# Shaping a minibinder for 6-phosphogluconolactonase

The target is 6-phosphogluconolactonase from Gammaproteobacteria.

Target sequence: MSWEINEYPDNQTLIKSLSSRIEELLRQRIADNGHASMAVSGGSTPAALYNALAEIDLPWSDVIVSLVDERWVDEDHPDSNAALVRRALIKDFASTARLVSMKTCAIDAFAGQLKLHRWLSAIILPLDLVLLGMGNDGHTASLFPHAEGLSEALDTSDPAVCRAIRPANMAVTRMSLSLRTLLGAGHRMIYIVGENKLKTLQAALQPGSVTDMPVRAILHNATVHTDIFYAPD

Starting minibinder: MRSAREIMEENVPRMELEDVKELAGMVPPEAFFKLLEAIAVHLEGGGKDEETFEEVVEAFEEFQEEVGGEEAERILRIAFGLD

Every structure, gain, loss and neutral effect described here is a computational estimate, not a measurement.

## Binder helices 2, 3 and 5 and the loop at 28–29

In trial 1, the binder substitutions L23→Y and E66→I likely make a far looser binder than the starting design. Binder L23 originally rests against target W119, while binder E66 only grazes target H35. The variant cannot be placed reliably on the target. Tyrosine's polar hydroxyl may suit this nonpolar contact poorly, though either substitution could be responsible. The starting sequence remains the working design.

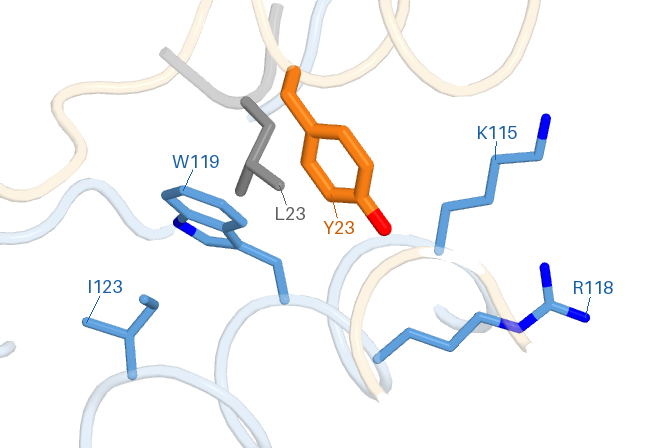
Binder L23→Y beside target K115, R118, W119 and I123, with the old side chain gray, the new one orange and target residues blue. The close-ups each come from a single predicted structure, whose polar contacts are dashed; only those that persist from model to model count as bonds in the text.

With F32→L and I75→L in trial 2, the binder is predicted to hold the target less firmly. In the working design, binder F32 lies against target I123 and binder I75 against target A122. The variant has no dependable binding geometry. Both substitutions preserve hydrophobicity, which suggests that size or shape matters at one or both sites. Neither is kept.

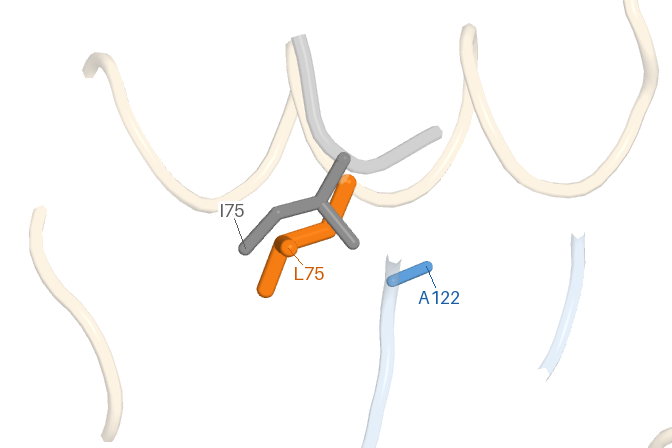
Binder I75→L beside target A122.

If P29→S and F80→W are made, as in trial 3, binding is likely to be comparable. Binder P29 sits against target I64 and I123, whereas serine only brushes target R98. Binder residue 80 hardly reaches target R118 with either ring. Binder V27 and P28 gain contacts while M26, F32 and I75 lose some, so the effects may cancel. The working design is unchanged.

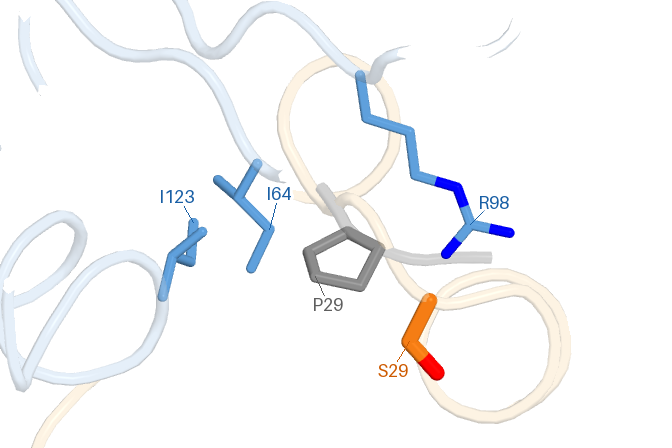
Binder P29→S with target I64, R98 and I123.

Trial 4 introduces E30→R and A79→R, and the computed verdict is strongly destabilizing for binding. Binder E30 forms a salt bridge with target R98, and binder A79 makes a backbone hydrogen bond to target W119. No reliable arrangement emerges for the variant. One arginine could repel target R98 and the other could crowd target W119. Both are dropped.

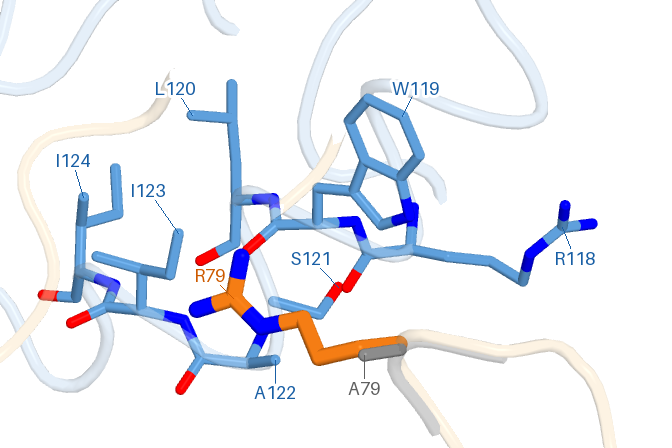
Binder A79→R, laid onto the earlier design's pose, with target residues R118 through I124.

I read the prediction for trial 5, E22→D and E30→L, as a loss for binding. Binder E22 lies along target T104, C105 and W119 and hydrogen-bonds to the C105 backbone. Aspartate, one carbon shorter, retains only the W119 contact. Leucine at binder position 30 cannot keep the salt bridge to target R98. Binder M26 newly reaches target L120, apparently too little to compensate, and the pair is set aside.

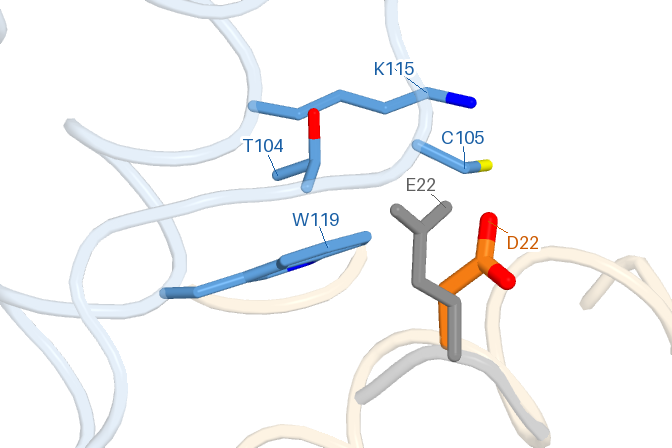
Binder E22→D with target T104, C105, K115 and W119.

Versus the working design, trial 6, with P28→L and I78→L, is predicted to bind far worse. Binder P28 normally meets target I123, and binder I78 meets target R118. The variant's placement is too uncertain to show new contacts. Losing proline's ring may loosen the loop, and moving the branch at position 78 may spoil its fit. Neither substitution carries forward.

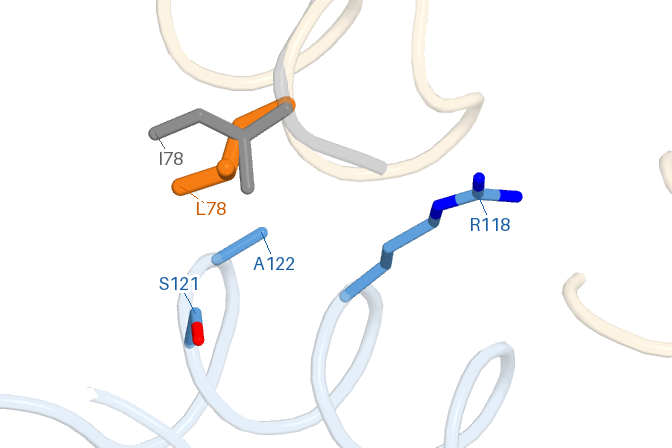
Binder I78→L with target R118, S121 and A122.

In trial 7, P28→E and A79→K likely make the binder much looser than the working design. Charged side chains replace compact nonpolar ones next to target I123 and W119, and no trustworthy complex results. Burying either charge could be costly, but the trial cannot separate them. The working design stands.

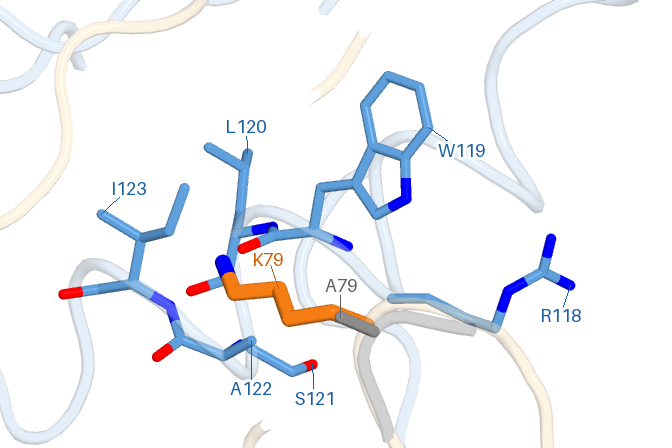
Binder A79→K, laid onto the earlier design's pose, with target residues R118 through I123.

## Around target R98 and W119

With E30→D and A79→V in trial 8, the binder is expected to hold the target more firmly. Binder D30 keeps the salt bridge to target R98 and also nestles against it. Binder V79 keeps its backbone hydrogen bond to target W119 and adds packing there. Elsewhere, binder M26 reaches target L120 and binder P28 and E66 engage target R98, although binder P28, P29 and I75 shed nonpolar contacts. Added packing with the polar bonds intact may explain the gain. Both substitutions enter the working design.

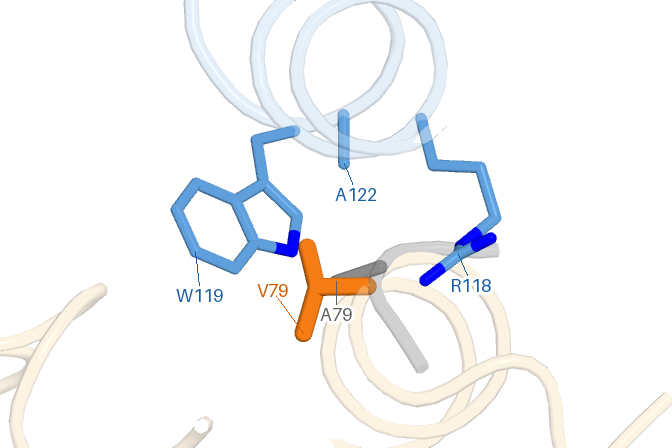
Binder A79→V with target R118, W119 and A122.

If L23→F and V79→A are made, as in trial 9, binding is likely to be poorer. Binder F23 spans target W119 and I123, where leucine meets only W119, but alanine gives up valine's packing against W119. Binder M26 also loses its backbone hydrogen bond with target S101 and its contact with target L120, and binder F32 leaves target I123. These losses seem to outweigh the ring's reach, so the working design keeps L23 and V79.

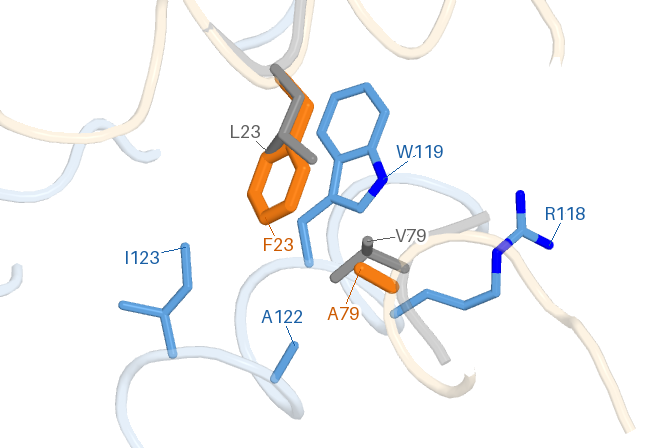
Binder V79→A and L23→F with target R118, W119, A122 and I123.

Trial 10 makes P29→S and D30→E, and the computed verdict is stabilizing for binding. The substituted residues hardly explain it: binder S29 merely skims target R98 in place of a proline with no lasting contact, and binder E30 loses aspartate's hold on R98. Binder M26, F32 and E66 lose interactions too. However, binder V27 gains target I123 and binder P28 gains target I64 and I123, so the loop may seat better. The working design now carries S29, E30 and V79.

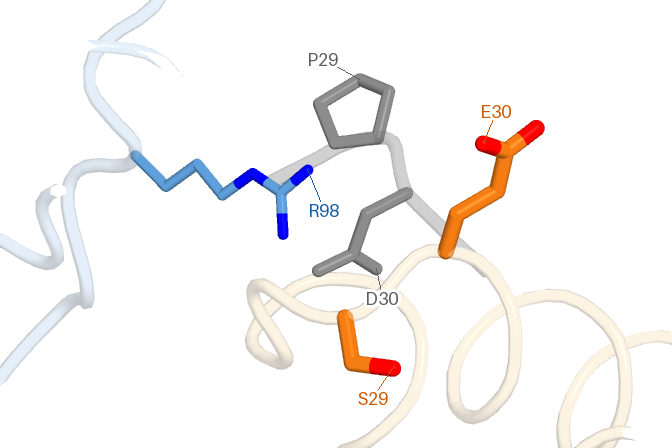
Binder D30→E and P29→S beside target R98.

As I see the prediction for trial 11, E30→K with V79→A is a large loss for binding. Neither glutamate nor lysine at binder position 30 touches the target consistently, although a positive charge near target R98 could be unfavorable. Alanine again gives up packing against target W119, and binder M26 parts from target V100, L116 and L120. That thinner nonpolar interface may contribute. Neither substitution is kept.

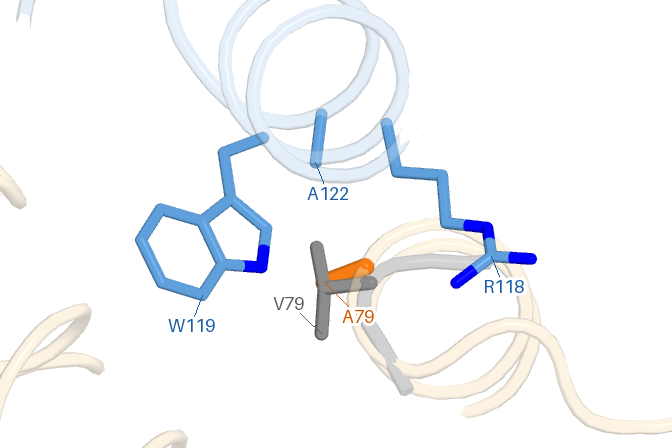
Binder V79→A with target R118, W119 and A122.

## Along the target helix from R118 to I123

Versus the working design, L17→Q with I78→V in trial 12 is predicted to bind far worse. Binder residue 17 has no lasting target contact in either form. Binder I78 leans on target R118, while the shorter valine only grazes target R118, S121 and A122. Binder M26 also loses target V100 and L120. Glutamine might disturb the binder's own packing, so the cause remains open. The working design is unchanged.

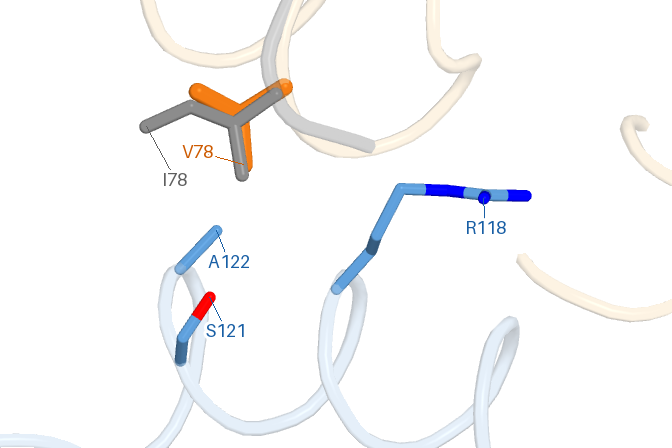
Binder I78→V with target R118, S121 and A122.

In trial 13, L23→F and V79→A likely make a tighter binder than the working design. Binder F23 again adds target I123 to the W119 contact, and binder A79 retains just the backbone hydrogen bond to W119. This time binder F32, D19 and I78 gain packing against target I123, K115 and S121, respectively. Binder E22 loses a salt bridge to target K115, and binder M26 loses target V100 and L120.

The same pair is unfavorable in trial 9, where the binder has P29 and D30, so its effect appears to depend on the loop and the adjoining helix. The working design takes F23 and A79.

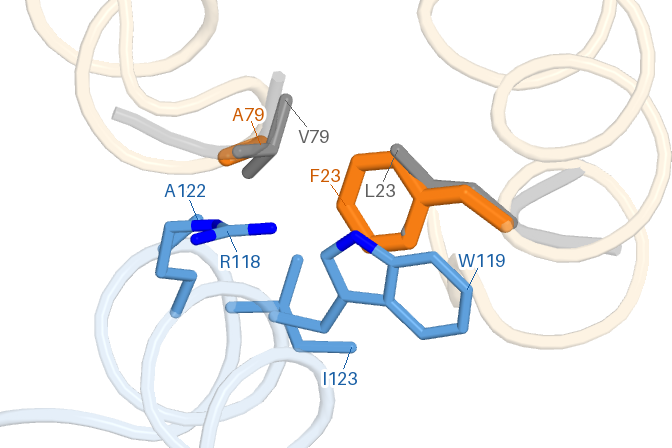
Binder V79→A and L23→F with target R118, W119, A122 and I123.

With F23→Y and P28→S in trial 14, the binder is predicted to hold the target far less firmly. Binder F23 covers target W119 and I123. Binder P28 by now fits among target I64, R98, V100 and I123 and makes a backbone hydrogen bond to R98. The variant finds no dependable position. Both substitutions add a hydroxyl to a largely nonpolar patch, and serine also lacks proline's rigidity, so either could be at fault. Both are discarded.

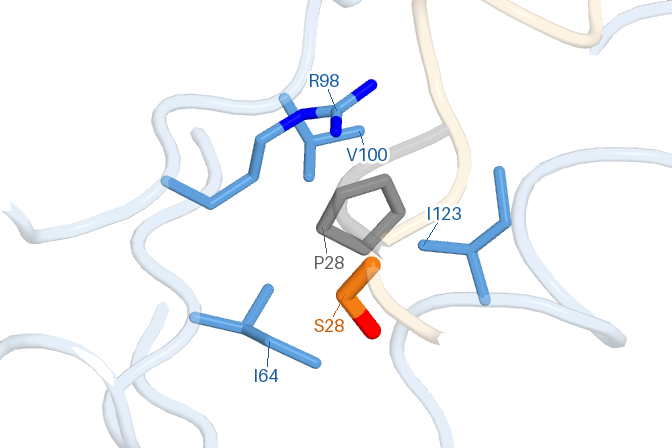
Binder P28→S with target I64, R98, V100 and I123.

If F23→L and F32→Y are made, as in trial 15, binding is likely to be poorer. Both binder phenylalanines touch target I123, and neither replacement does, although leucine keeps target W119. Binder V27 picks up target I123, binder I78 shifts from target S121 and A122 to R118, and binder D19 loses packing against target K115. Losing the aromatic cover on target I123 is a plausible cause, and the phenylalanines stay.

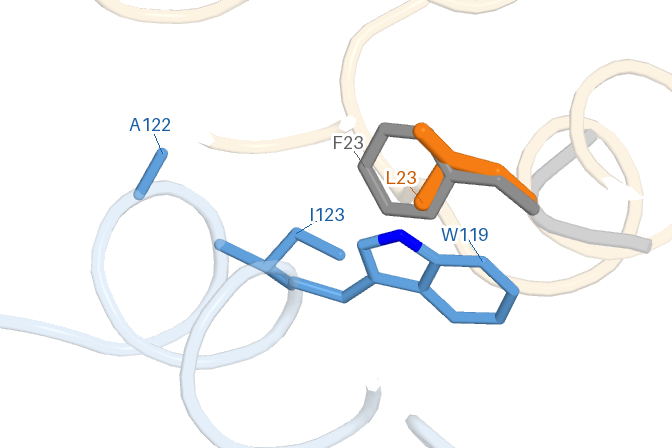
Binder F23→L with target W119, A122 and I123.

Trial 16 pairs F23→Y with F80→L, and the computed verdict is strongly destabilizing for binding. Binder F23 sits on target W119 and I123, whereas binder F80 scarcely meets target R118. As with the other variants carrying Y23, the complex cannot be modelled with confidence. That pattern points toward the hydroxyl, although F80 could matter to the binder's fold. The working design stands.

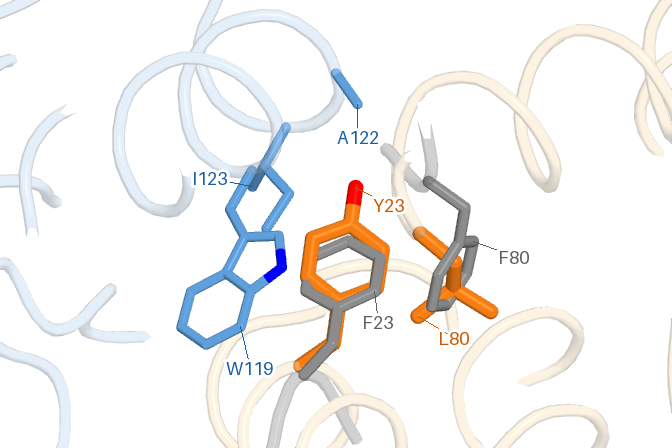
Binder F23→Y and F80→L with target W119, A122 and I123.

To my eye, trial 17, G69→A with I78→V, is a predicted non-event for binding. Binder residue 69 makes no lasting target contact either way, and binder V78 meets target S121 and A122 just as isoleucine does. Valine thus seems tolerable when that packing survives, unlike its glancing contact in trial 12. The substitutions are not adopted.

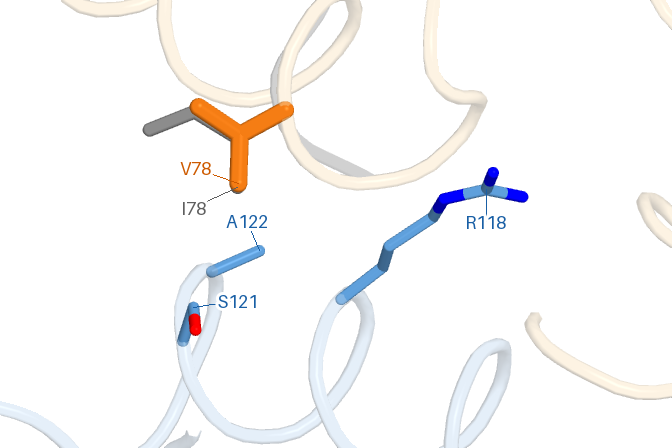
Binder I78→V with target R118, S121 and A122.

## The whole interface

The best design comes from trial 13. It has a confidently modelled interface and is predicted to bind far better than the start. Because positions 30 and 79 return to their original residues, it differs only by L23→F and P29→S.

Final minibinder: MRSAREIMEENVPRMELEDVKEFAGMVPSEAFFKLLEAIAVHLEGGGKDEETFEEVVEAFEEFQEEVGGEEAERILRIAFGLD

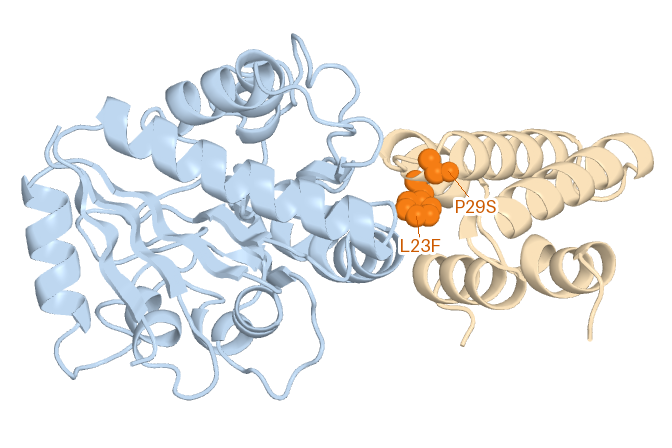
The final complex, with the target pale blue, the binder pale orange and the side chains that differ from the start as orange spheres.

The predictions favor a nonpolar cover over target W119 and I123. Binder F23 and M26 touch both, with M26 extending to target S101 and L116, and binder F32 adds a second ring against I123. In the binder's loop, they favor proline at 28, set among target I64, R98, V100 and I123. The pair that brings in binder F23 helps with S29 and E30 present, but not with P29 and D30.

Around this core, the predictions favor an acidic binder D19 for a salt bridge to target K115, and a glutamate at binder position 22, long enough to reach the backbone of target C105. Binder position 78 suits isoleucine, or valine in the final setting, against target S121 and A122. Binder position 79 suits a small alanine or valine that preserves the backbone hydrogen bond to target W119.

The predictions disfavor binders with tyrosine at 23, a replacement for P28 or F32, aspartate at 22, a long positive side chain at 79, or a positive or nonpolar residue at 30. Each of these warnings comes from paired substitutions, so it is best treated as a tendency and checked again when neighboring residues change.